The target is a FeoA-like domain-containing ferrous iron transporter protein from the Terrabacteria group.

Target sequence: MPLTIAPIETDLTILKLTLTDEKLLKHLESLGFVSGASIKILARNKSGHIIQIQEGRLALDFDVSNHILVKW

Starting nanobody, numbered sequentially along the chain: QVQLVESGGGLVQAGGSLRLSCAVSGRSVSTYSTGWFRQAPGKEREFVATILPRGGETLYADSVKGRFTISRDTAKNMVFLQMNSLKIEDTALYYCAVASSPHYVQFDSPGEYAYWGQGTQVTVSS

All structures and binding outcomes here are computed predictions, not experimental measurements.

## Mutant 1: E57L and Y104E

E57L with Y104E is predicted to diminish binding. In the starting nanobody, E57 in CDR2 hydrogen-bonds to target K46 and S47, while Y104 in CDR3 lies among target L24, H27, L28 and L60. The mutant has no reliable modelled placement, but leucine cannot make side-chain hydrogen bonds, and glutamate seems ill-suited to those leucines.

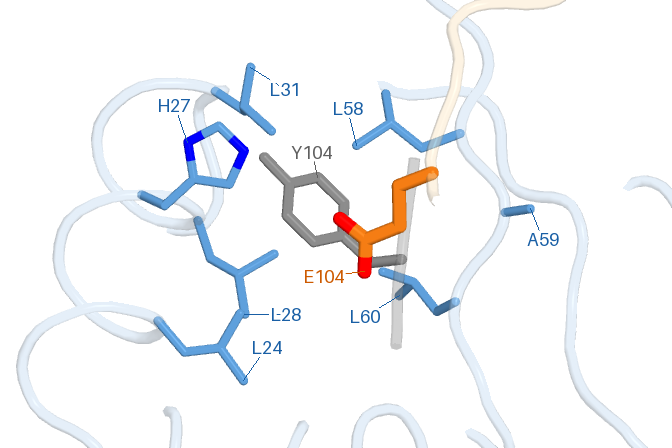
Y104E near target L24, H27, L28 and L60, with the old side chain gray, the new one orange and target residues blue. Here and below, any dashes link polar atoms that lie close in one sampled model; the discussion ignores those that don't recur across predictions.

## Mutant 2: H103A and V105F

H103A plus V105F gives a poorer predicted binder than the start. In CDR3, H103 holds target D61 through both backbone and side chain, and V105 pairs its backbone with target A59. The mutant's position is uncertain; losing the imidazole or crowding the backbone pairing could be responsible.

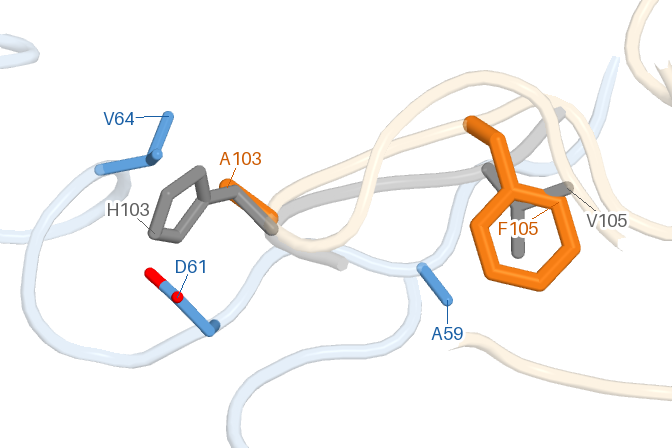
H103A and V105F beside target A59, D61 and V64.

## Mutant 3: Y104F and F107W

Together, Y104F and F107W are expected to enhance affinity. F104 gives up tyrosine's hydrogen bond to target H27 but adds contact with L31. W107 loses a backbone hydrogen bond to target R57, yet extends its coverage of I50, R57 and L58 to A59. Broader nonpolar contact plausibly outweighs the lost bonds, including those from binder E57. Both substitutions carry forward.

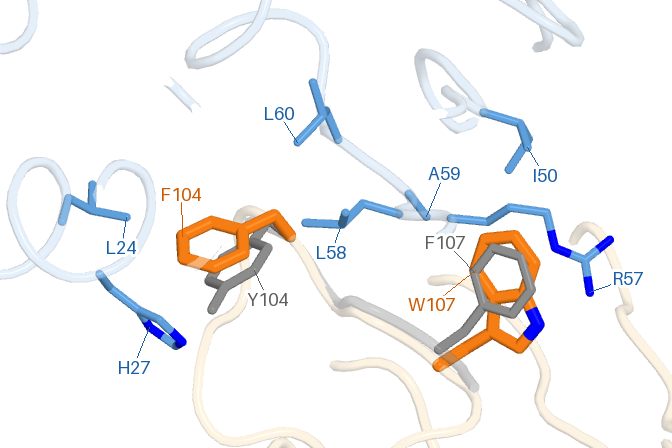
Y104F and F107W against target L24, H27, I50 and R57 to L60.

## Mutant 4: V105I and W107F

With V105I and W107F, the nanobody is predicted to bind more weakly than the best design so far. I105 preserves the backbone pairing with target A59, whereas F107 no longer reaches target I50 or A59. The smaller ring is the likelier cause.

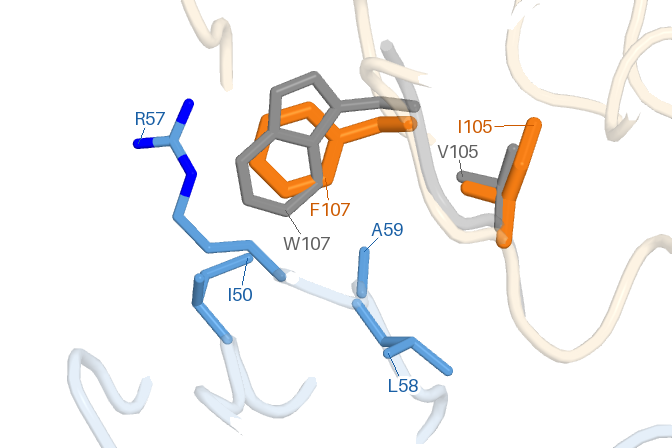
W107F and V105I along target I50, R57, L58 and A59.

## Mutant 5: G55S and F104I

G55S with F104I is predicted to be strongly deleterious. The backbone of G55 in CDR2 bonds to target S47, and F104 spans the target's leucine-rich patch. No dependable complex emerges, so I can only suggest that serine crowds the loop or that isoleucine cannot replace a flat ring.

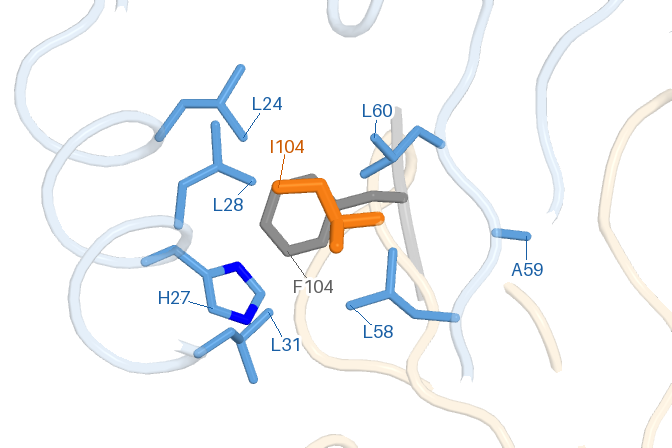
F104I near target L24, H27, L28, L31 and L60.

## Mutant 6: L52S and D108L

Predicted affinity falls sharply with L52S and D108L. L52 in CDR2 rests against target S47 and A59, while D108 in CDR3 only grazes target R57. The new arrangement is unresolved, but serine offers less nonpolar surface, and leucine removes a negative charge near an arginine.

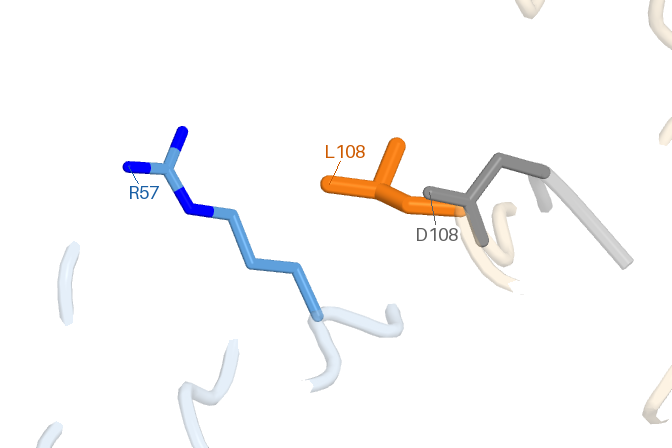
D108L beside target R57.

## Mutant 7: G55R and V105P

G55R plus V105P makes a much poorer predicted binder. Both original residues bond through their backbones, G55 to target S47 and V105 to target A59. Proline lacks an amide hydrogen for such pairing, and arginine adds bulk and positive charge near target K46. Without a trustworthy model of the complex, either explanation is tentative.

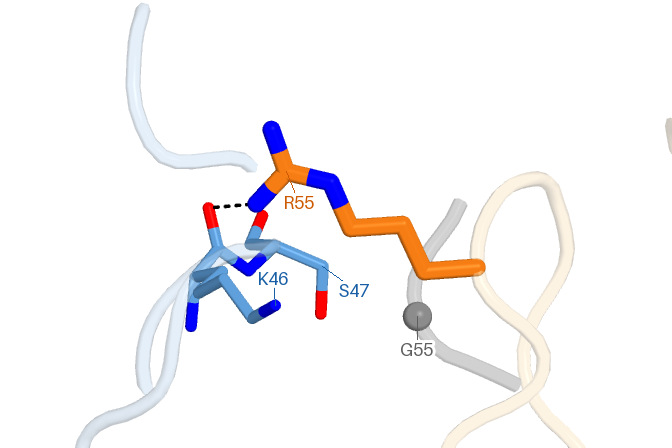
G55R next to target K46 and S47.

## Mutant 8: F104A and W107E

F104A and W107E are expected to reduce affinity greatly. They remove the ring that covers the target's helical leucines and the one lying over its I50 and R57 to A59. The mutant cannot be placed with confidence, consistent with the loss of so much nonpolar surface.

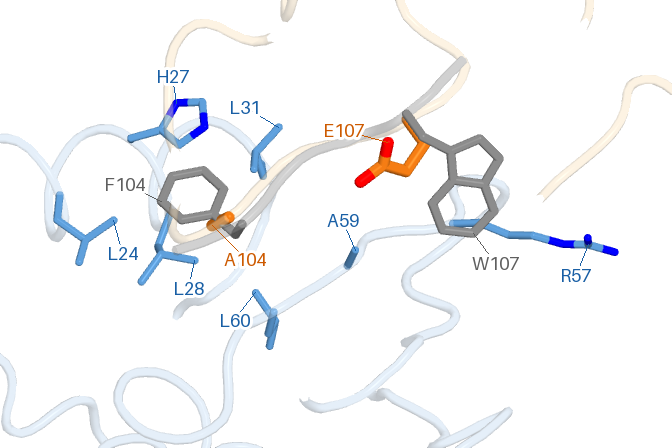
F104A and W107E facing target L24, H27, L28, L31, R57, A59 and L60.

## Mutant 9: G55L and E112L

The G55L, E112L mutant is predicted to bind far more weakly. Leucine adds bulk where G55 meets target S47, and it cannot reproduce the hydrogen bond from E112 in CDR3 to target H27. Either could matter, and no credible binding mode emerges to separate them.

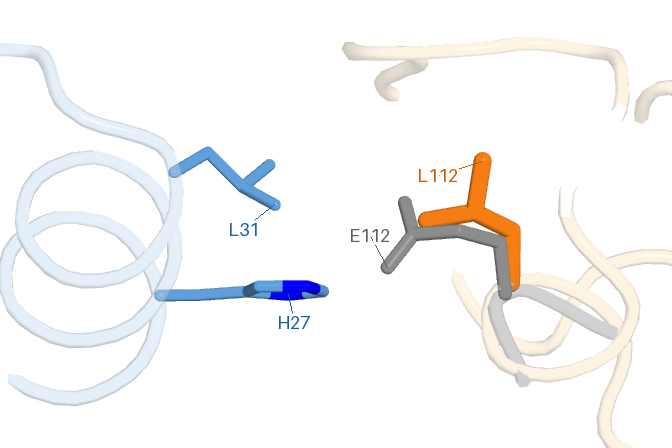
E112L near target H27 and L31, with the mutant laid onto the earlier design's pose.

## Mutant 10: L52F and G55Y

L52F with G55Y is predicted to diminish binding substantially. F52 trades target S47 for I50 while keeping A59, and Y55 leans on target K46 and S47. Binder positions 53, 55 and 56 all lose their backbone hydrogen bonds to S47, although E57 regains a bond there. The rings seem to displace a closely fitted loop.

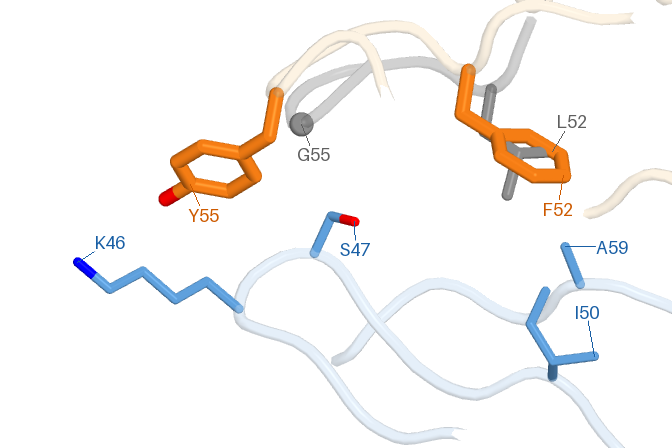
L52F and G55Y around target K46, S47, I50 and A59.

## Mutant 11: E57D and F104R

Combining E57D and F104R is predicted to be highly deleterious. Aspartate shortens a binder side chain that touches target N45, and arginine brings a charge to the leucines that F104 covers. The latter looks more costly, though the complex is too uncertain to tell.

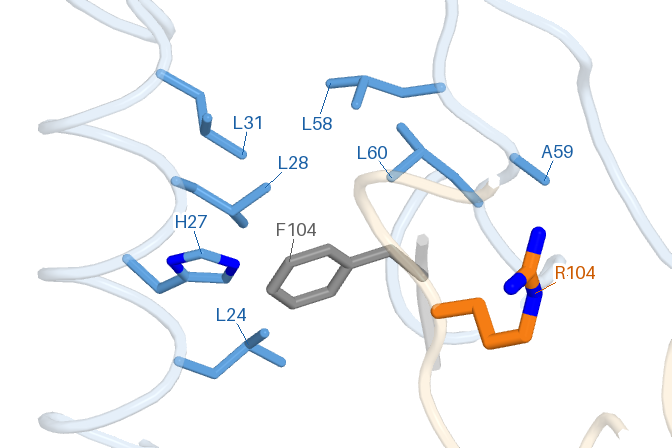
F104R among target L24, H27, L28, L31 and L60.

## Mutant 12: G55A and F104Y

G55A with F104Y is predicted to be roughly neutral. A55 retains the backbone bond to target S47, and Y104 still touches target L24, H27 and L60, though not L28 or L31. A methyl at 55 and either ring at 104 thus appear tolerable. The best design so far is unchanged.

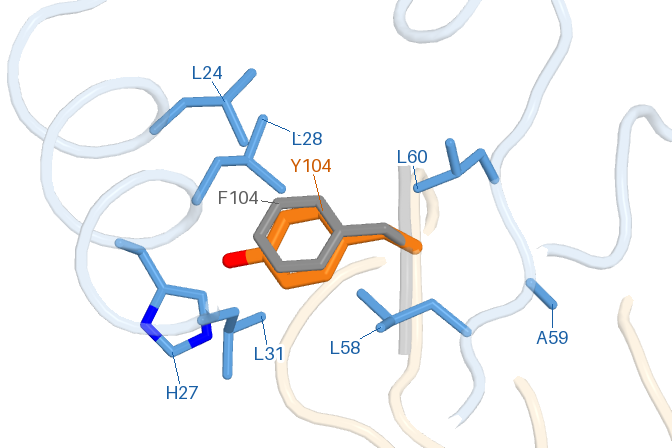
F104Y beside target L24, H27, L28, L31 and L60.

## Mutant 13: R54G and W107F

R54G and W107F yield a poorer predicted binder. Glycine removes the salt bridge from R54 in CDR2 to target D61, and F107 again loses target I50 and A59. Sharing this loss with mutant 4 strengthens the case for tryptophan, although neither mutant isolates it.

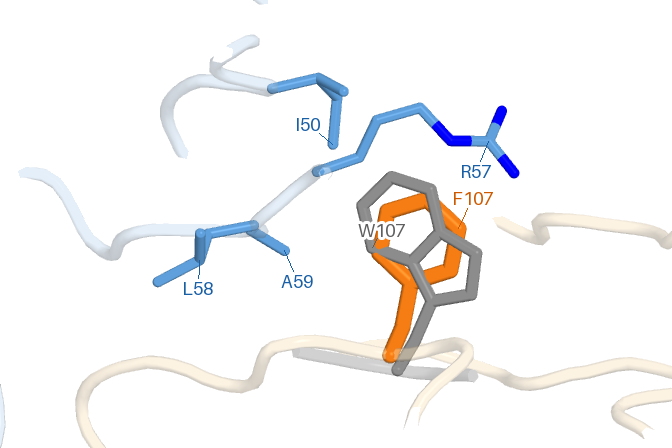
W107F over target I50, R57, L58 and A59.

## Mutant 14: S101N and V105I

S101N with V105I is predicted to boost binding greatly. In CDR3, S101 only brushes target L24, whereas N101 settles against it. I105 keeps the pairing with target A59, and F104 now also reaches target V64. A snugger CDR3 may explain the gain, though these modest contact changes hardly account for its size. Both substitutions carry forward.

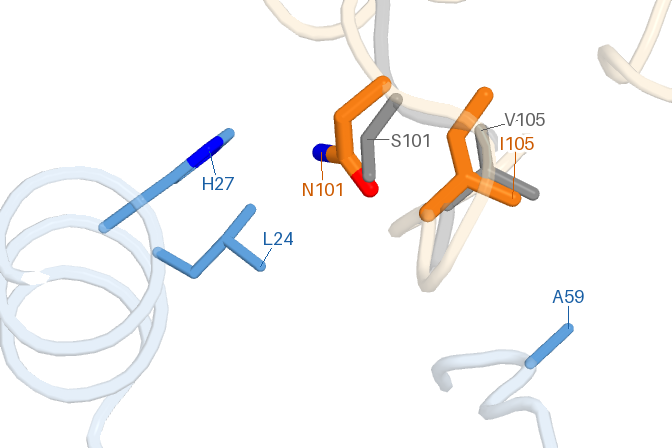
V105I and S101N near target L24, H27 and A59.

## Mutant 15: G55T and D108E

G55T plus D108E is expected to reduce affinity relative to mutant 14. Either acid at 108 forms a salt bridge with target R57. T55, however, presses on target K46 and S47, and the backbone bonds from binder positions 53 and 55 to S47 disappear. That points to threonine, despite a new bond from binder E57 to target N45.

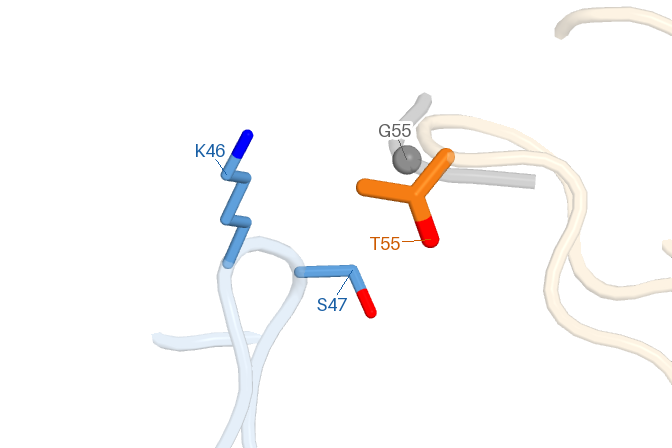
G55T against target K46 and S47.

## Mutant 16: I105G and E112H

Weaker binding is predicted for I105G with E112H. G105 still pairs with target A59, but H112 loses glutamate's hydrogen bond to target H27 and its contact with L31. Binder N101 also leaves target L24. Glycine may loosen CDR3, so histidine need not be the whole explanation.

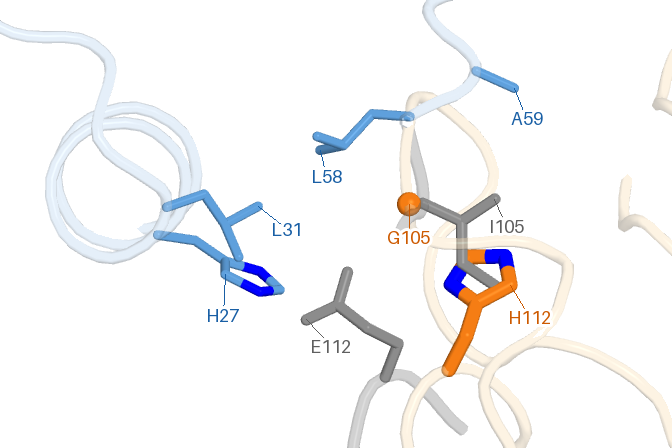
I105G and E112H near target H27, L31, L58 and A59.

## Mutant 17: R54G and D108E

With R54G and D108E, the nanobody is predicted to bind more tightly. G54 gives up the salt bridge to target D61 and only skims S47, while E108 maintains the bridge to target R57. These contacts do not explain the gain; a more accommodating CDR2 turn or glutamate's longer reach might. Both substitutions are kept.

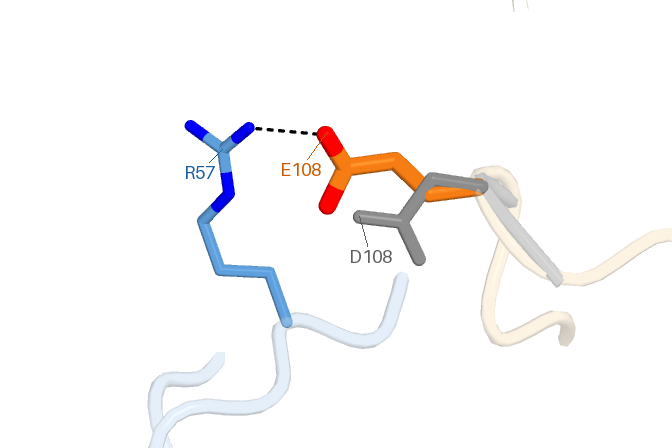
D108E beside target R57.

## What the predictions favor

The best design overall is mutant 17, a far better predicted binder than the start, carrying R54G, S101N, Y104F, V105I, F107W and D108E.

Final sequence: QVQLVESGGGLVQAGGSLRLSCAVSGRSVSTYSTGWFRQAPGKEREFVATILPGGGETLYADSVKGRFTISRDTAKNMVFLQMNSLKIEDTALYYCAVASNPHFIQWESPGEYAYWGQGTQVTVSS

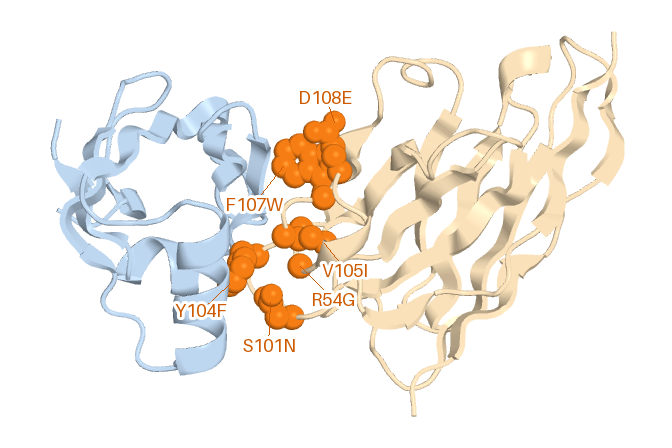
The final complex, with the target pale blue, the binder pale orange and side chains that differ from the start as orange spheres.

The predictions favor a CDR3 with an aromatic ring at 104, phenylalanine or tyrosine, on the target patch around L24, H27 and L60, and tryptophan at 107 across target I50 and R57 to A59. Between them, isoleucine at 105 pairs its backbone with target A59. Around this core, the favored design has N101 against target L24, H103 bonded to D61, and acids at 108 and 112 facing R57 and H27.

In CDR2, they favor leucine at 52 and glycine or alanine at 55, preserving backbone bonds to target S47. The salt bridge from binder 54 appears dispensable.

Avoid anything larger than alanine at 55, nonaromatic residues at 104, a smaller side chain at 107, and proline, glycine or phenylalanine at 105. Because every substitution was tried alongside another, these individual preferences remain inferences.